The target is a bacterial BrnT family toxin.

Target sequence: MSVPTTPEFEWDATKARENLKKHGVAFEEALTVFADPLARIFDDPDHSENEQRELIVGHSAQQRLLVVSFTERQPRTRIISAREATTLERRDYEENGPKTTA

Starting minibinder: MDRRIRLMKKAFRYLIERAGVGDPSELLERFERIIEEEFEKIRRLSLLKKNSGEVERQERKVSREMKRLLSKVLRRR

In silico complex, binder last:
Amino acid sequence: MSVPTTPEFEWDATKARENLKKHGVAFEEALTVFADPLARIFDDPDHSENEQRELIVGHSAQQRLLVVSFTERQPRTRIISAREATTLERRDYEENGPKTTA
Amino acid sequence: MDRRIRLMKKAFRYLIERAGVGDPSELLERFERIIEEEFEKIRRLSLLKKNSGEVERQERKVSREMKRLLSKVLRRR
């Protein structure tokens, strides 16, 4: 089987390195948030003139709740930044997601 | 078109291919089937039933199964 790898996800290597130093989140981990079926996407149309920037909030494969900033121009998705959710963001995420009191 | 589903499939495909697992096609088919069958079922339950507890339980089951598959792919020992 010879399926070629395509750059469906991309990012600036320098920004990825800076993000890891600053926030402790590698963009490879941030990418796994997109595979979380419970993740939520928030539009941010006022912050982009040429490209629509959006936020996806969800759990990474390492089980951290992350806030990932990205932009999408099909077929590519560019990761711009990523960080752990704050305590307030986590509580808001838990209150507006599936109920856990069952 | 559901953007979230499209992004999920794209991410899962990317991660499986980079992890170098033995048969990525089988994992992709299983992942896509789970998304299509269970997400559509969840959507219908949300529209037709007022009982949010059943919908939320199904969502959590699907999320845990998918997370476990992804963890096995990314962290094979």

All structures and binding effects here are predictions from computer-modelled interfaces, and none was measured.

The first variant, R13T with Y14H, is a better predicted binder and becomes the best design so far. In the binder's first helix, Tyr14 packs against the target's Phe9 and Leu31. Histidine keeps those contacts, reaches Pro7 and hydrogen-bonds to the backbone of Glu8. A ring that can both pack and bond may suit this spot, though Thr13, which makes no lasting contact, could also contribute.

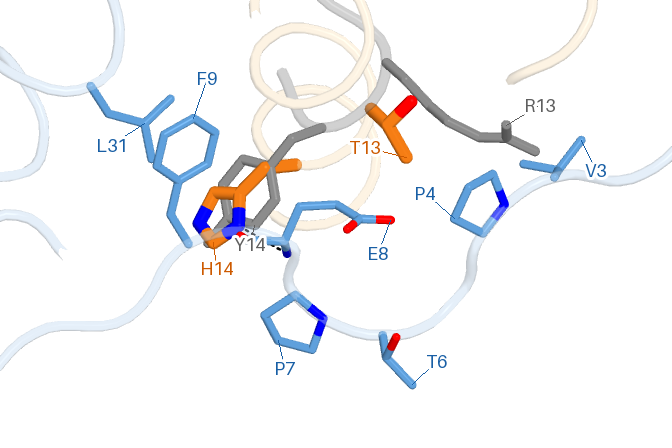
Y14H and R13T near the target's Pro7, Glu8, Phe9 and Leu31, with old side chains in gray, new ones in orange and target residues in blue. Each close-up shows one of several predicted models, with close polar atoms joined by dashes; a bond that most other predictions lack is treated as absent in the text.

A11Y with F12L brings a large predicted loss. Binder Ala11 sits against the target's Phe9, Phe34 and Ala35, and binder Phe12 also touches Ala35. The mutant cannot be placed reliably on the target, so crowding by tyrosine is only a plausible guess.

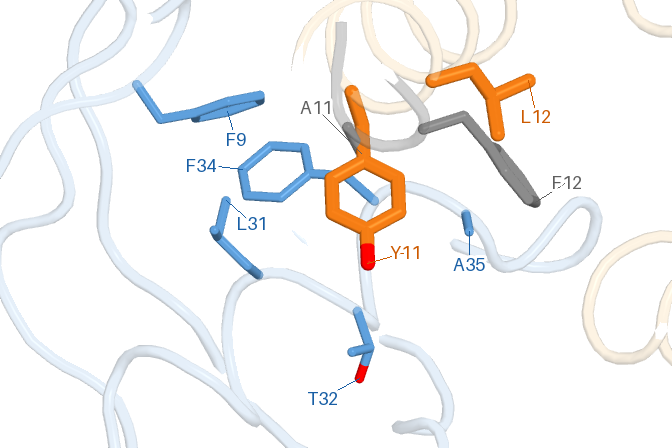
A11Y and F12L with the target's Phe9, Phe34 and Ala35.

L28M with V62E makes a poorer predicted binder. Position 28, in the binder's second helix, stays off the interface. Val62, in the third, rests on the target's Pro37, a nonpolar contact that charged glutamate gives up.

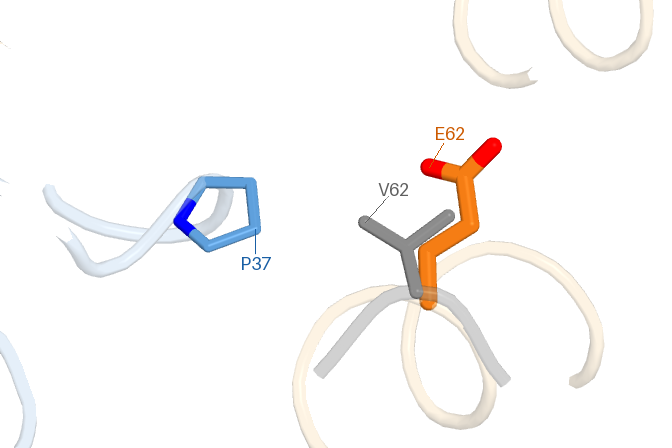
V62E beside the target's Pro37.

Combining S46N and K67L is predicted to be damaging. Binder Lys67 only grazes the target's Gln63, whereas leucine packs against His59 and Ser60, and position 46 makes no steady contact. Meanwhile, binder Arg4 leaves the target's Ile41 and shifts its backbone hydrogen bond from Asp36 to Pro37, which may offset the new packing.

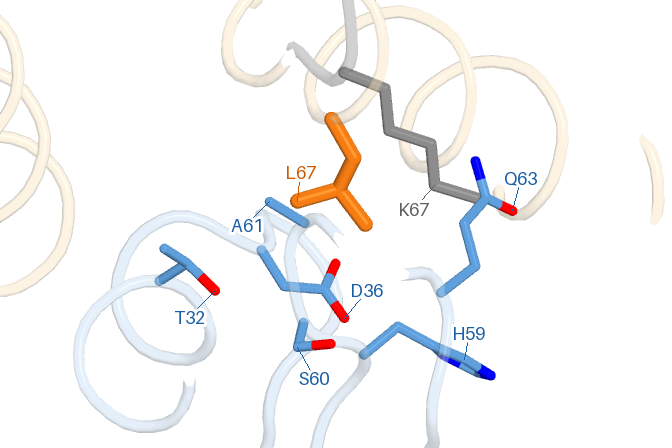
K67L with the target's His59, Ser60 and Gln63.

A11S, R18N and S63L together give a much poorer predicted binder. No dependable binding mode emerges to explain why. Serine puts a hydroxyl against the nonpolar patch around the target's Phe9 and Phe34, which may be costly. However, the variant also replaces binder Arg18, which brushes the target's Glu28, and binder Ser63, which lies on Leu38.

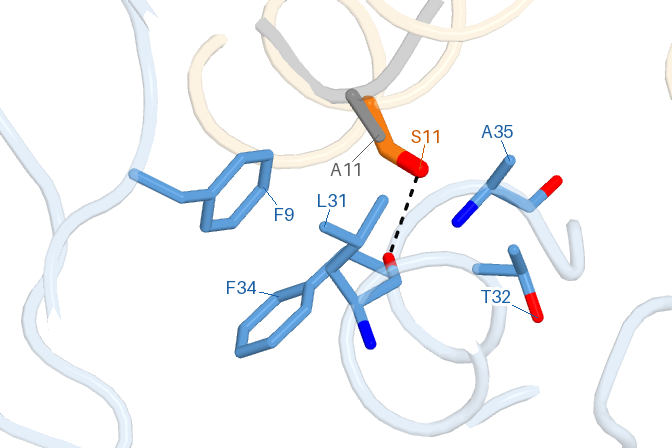
A11S with the target's Phe9, Phe34 and Ala35.

The pair M8L and L47T is a predicted loss. Like binder Met8, leucine contacts the target's Ala35 and Pro37, while position 47 stays clear. But binder Arg4 loses its hold on the target's Asp36 and Ile41, suggesting that a branched side chain at position 8 seats the helix less well than flexible methionine.

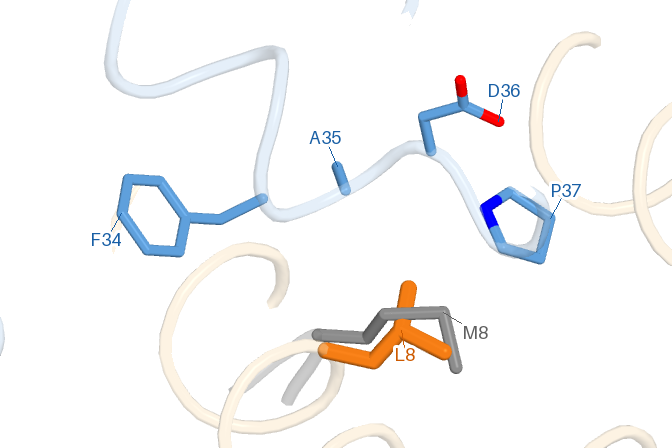
M8L beside the target's Ala35 and Pro37.

With R3H, L28K and F39L, the design is a poorer predicted binder. Binder Arg3 forms salt bridges with the target's Glu54 and Glu72. Histidine still touches both and hydrogen-bonds to Glu54, but being mostly neutral, it loses the charge pairing. Binder Leu39 also drops the contact that phenylalanine makes with the target's Pro37, and position 28 remains remote.

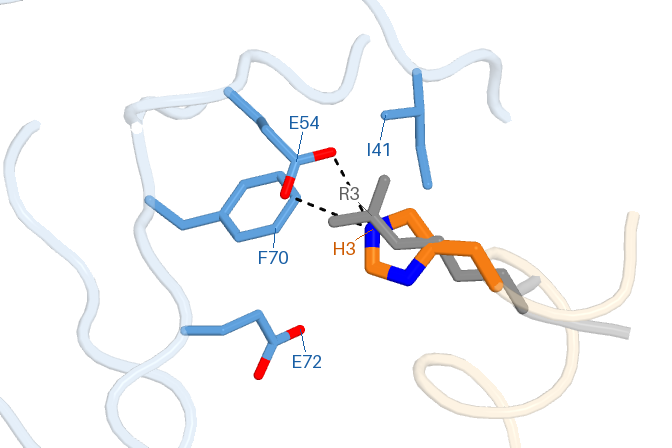
R3H with the target's Ile41, Glu54 and Glu72.

A11V plus S63Y is predicted to be damaging. Valine retains the contacts of binder Ala11 and adds the target's Leu31, while tyrosine moves from the target's Leu38 to Ala35, Asp36 and Pro37. Binder Leu15, however, loses the target's Leu31 and Thr32, so the extra bulk may displace existing packing.

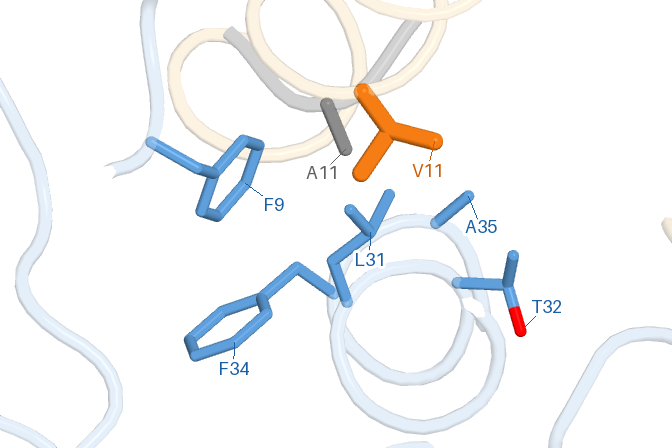
A11V with the target's Phe9, Leu31, Phe34 and Ala35.

A large predicted loss follows M8V with E59N. Shorter than methionine, binder Val8 reaches the target's Ala35 but not Pro37, while binder Asn59 keeps glutamate's contact with Leu38. Binder Arg4 also loses its bond to the target's Asp36, and binder Arg6 its salt bridge to Glu72, consistent with a less securely seated first helix.

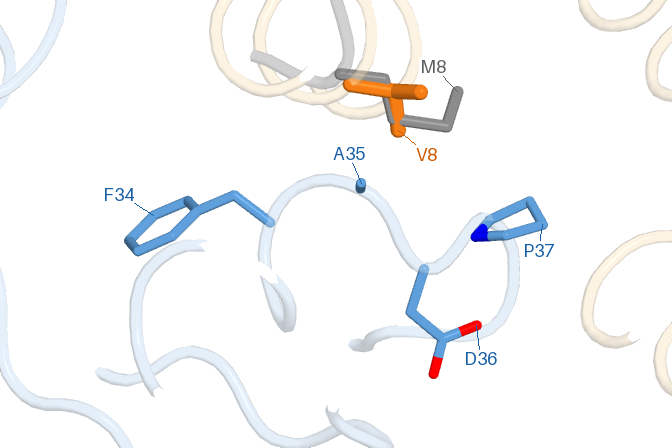
M8V beside the target's Ala35 and Pro37.

S52R with E56R yields a predicted gain, and both are carried forward. Neither third-helix position holds a steady contact before or after, so direct contacts do not explain it. Added positive charge might favor the target's nearby Glu94 and Glu95 from a distance.

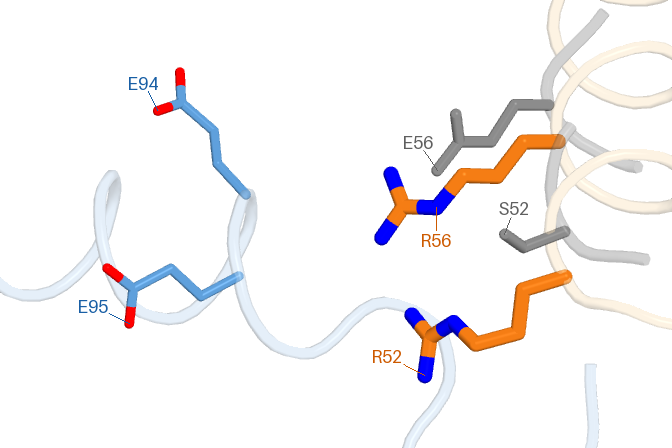
S52R and E56R with the target's Glu94 and Glu95.

Adding L7F and K67R is predicted to be advantageous, giving a new best design so far. Binder Leu7 packs only on the target's Phe34, but phenylalanine spreads across Phe34, Ile41, Phe70 and Glu72, apparently filling a largely nonpolar site. Binder Arg67 also settles on the target's Gln63, and binder Met8 gains a backbone hydrogen bond with Phe34. Either mutation could be responsible.

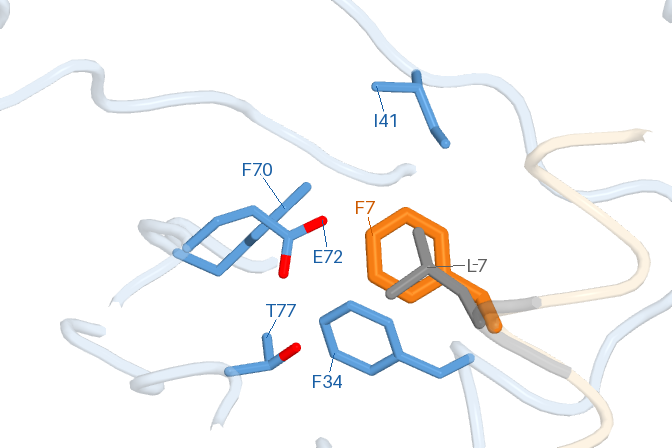
L7F among the target's Phe34, Ile41, Phe70 and Glu72.

E17R, S46R and L74E produce a better predicted binder, and all are kept. Binder Glu17 merely packs on the target's Thr5, whereas arginine forms a salt bridge with Glu8 and hydrogen-bonds to the backbone of Pro4. Binder His14 trades the target's Pro7 and Glu8 for a hydrogen bond to Glu28, with which binder Arg18 now pairs. Positions 46 and 74 make no firm contact here, so better charge matching along the first helix is the likeliest explanation.

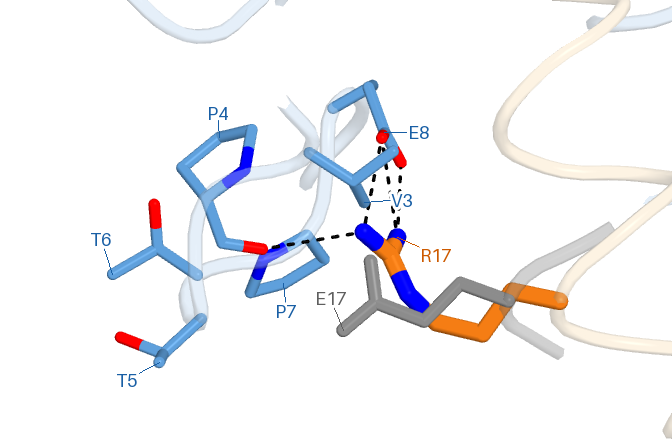
E17R with the target's Pro4, Thr5 and Glu8.

On its own, I42L is a predicted gain and joins the best design so far. In the binder's second helix, isoleucine makes no steady target contact and leucine only skims the target's Leu38. That explains little, although leucine's greater preference for helices may help.

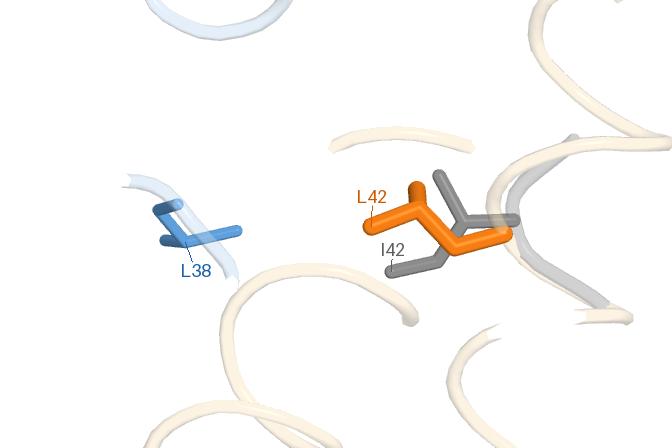
I42L near the target's Leu38.

The combination of K10R, T13K and M66Y is a poorer predicted binder. Binder Lys10 packs on the target's Glu8 and Phe9, pairs with Glu72, and hydrogen-bonds to Thr77 and the backbone of Pro75. Arginine keeps only the Glu8 contact, suggesting that this site needs lysine's shape as well as its charge. Binder Lys13 also loses threonine's contact with the target's Glu8, while binder Tyr66 extends from Pro37 to Ala35 and Asp36.

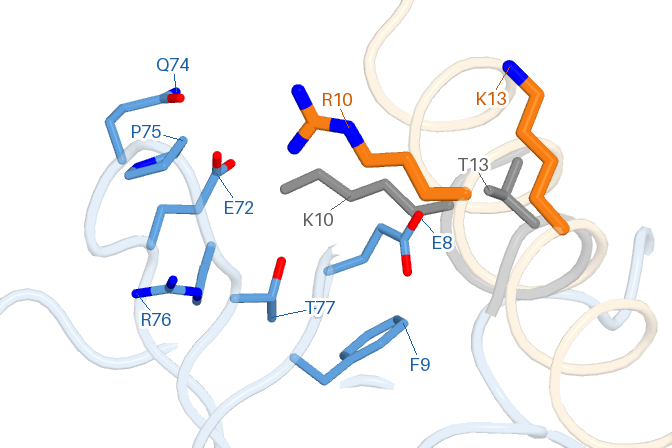
K10R and T13K with the target's Glu8, Phe9, Glu72, Pro75 and Thr77.

R4H, E59R and R67E are predicted to be highly damaging together. Binder Arg4 hydrogen-bonds to the target's backbone at Asp36 and Ala39 and packs on Ile41, while the shorter histidine only touches Ala39. Binder Glu67 also lets go of the target's Gln63. New hydrogen bonds from binder Arg59 to the target's His59 and Gln63 apparently cannot compensate.

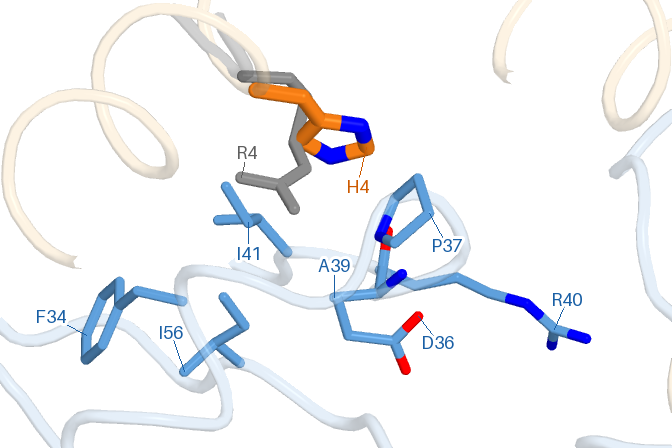
R4H with the target's Asp36, Ala39 and Ile41.

E59D, L70A and E74R make a much poorer predicted binder. Binder Asp59 still meets the target's Leu38, and binder Arg74 only brushes Ala61 and Gln62. Shrinking binder Leu70 removes its packing on the target's Ala35, and binder Arg4 slips off Ile41. Lost nonpolar packing may contribute, but the contacts do not clearly account for so large a drop.

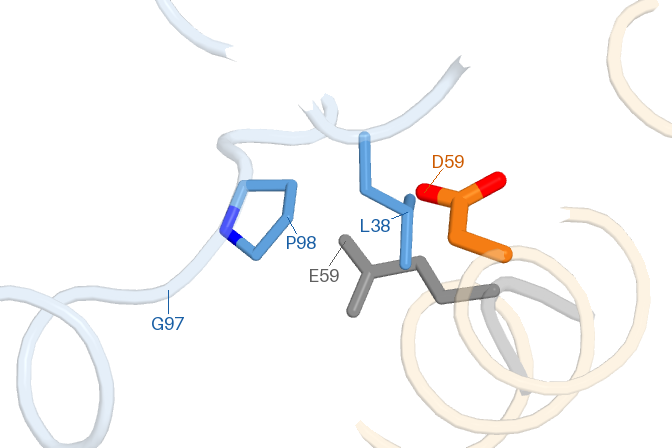
E59D with the target's Leu38 and Pro98.

A11P with R17K results in a large predicted loss. Proline keeps the contacts of binder Ala11 and adds the target's Leu31 and Thr32, but it lacks the backbone hydrogen a helix needs and may distort this one. Binder Lys17 retains the salt bridge to the target's Glu8 but loses the bond to Pro4. Binder Arg4 also releases the target's Ala39 and Ile41.

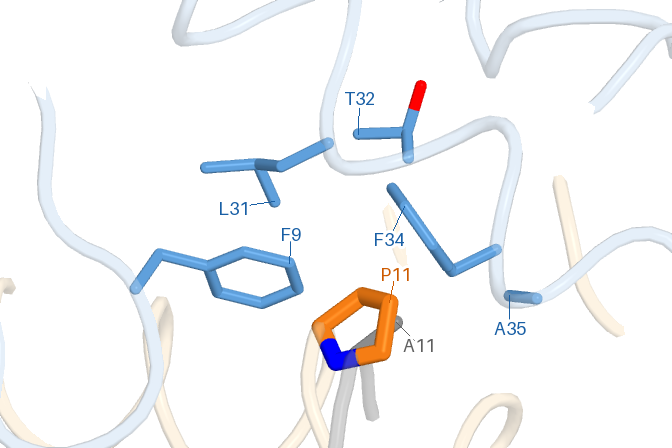
A11P with the target's Phe9, Leu31, Thr32, Phe34 and Ala35.

The best design overall is a much better predicted binder than the start, with a confidently modelled interface. It carries L7F, R13T, Y14H, E17R, I42L, S46R, S52R, E56R, K67R and L74E.

Final sequence: MDRRIRFMKKAFTHLIRRAGVGDPSELLERFERIIEEEFEKLRRLRLLKKNRGEVRRQERKVSREMRRLLSKVERRR

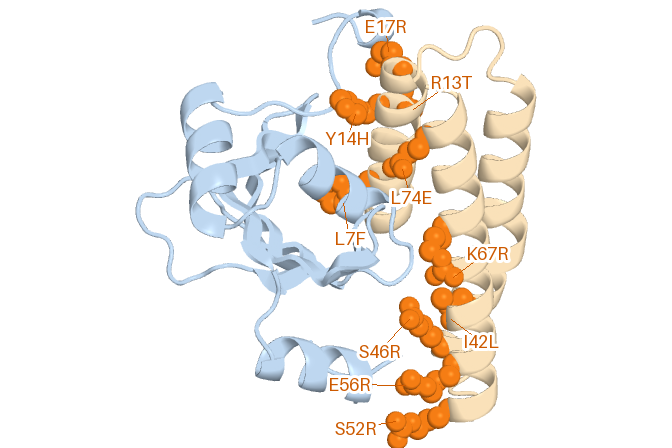
The final complex, with the target in pale blue, the binder in pale orange and side chains that differ from the start as orange spheres.

The predictions favor a binder whose first helix combines a snug nonpolar center with positively charged flanks, though most mutations came in groups and individual preferences are inferred. In the center, they favor Phe7 against the target's Phe34, Ile41 and Phe70, Met8 across Ala35 and Pro37, and small, nonpolar Ala11 against Phe9 and Phe34. Around these, the binder's Arg3, Lys10, Arg17 and Arg18 pair with the target's Glu54, Glu72, Glu8 and Glu28. Binder Arg4 supplies the reach to bond with the target's backbone, and His14 offers both packing and hydrogen bonding.

The other helices support this face, with the binder's nonpolar Phe39, Val62 and Met66 on the target's Pro37, Leu70 on Ala35, and Arg67 on Gln63. The predictions argue against bulky, polar or helix-breaking residues at binder position 11, branched ones at 8, histidine at 3 or 4, arginine at 10 and glutamate at 62. They also caution against adding contacts at the expense of those that anchor the first helix.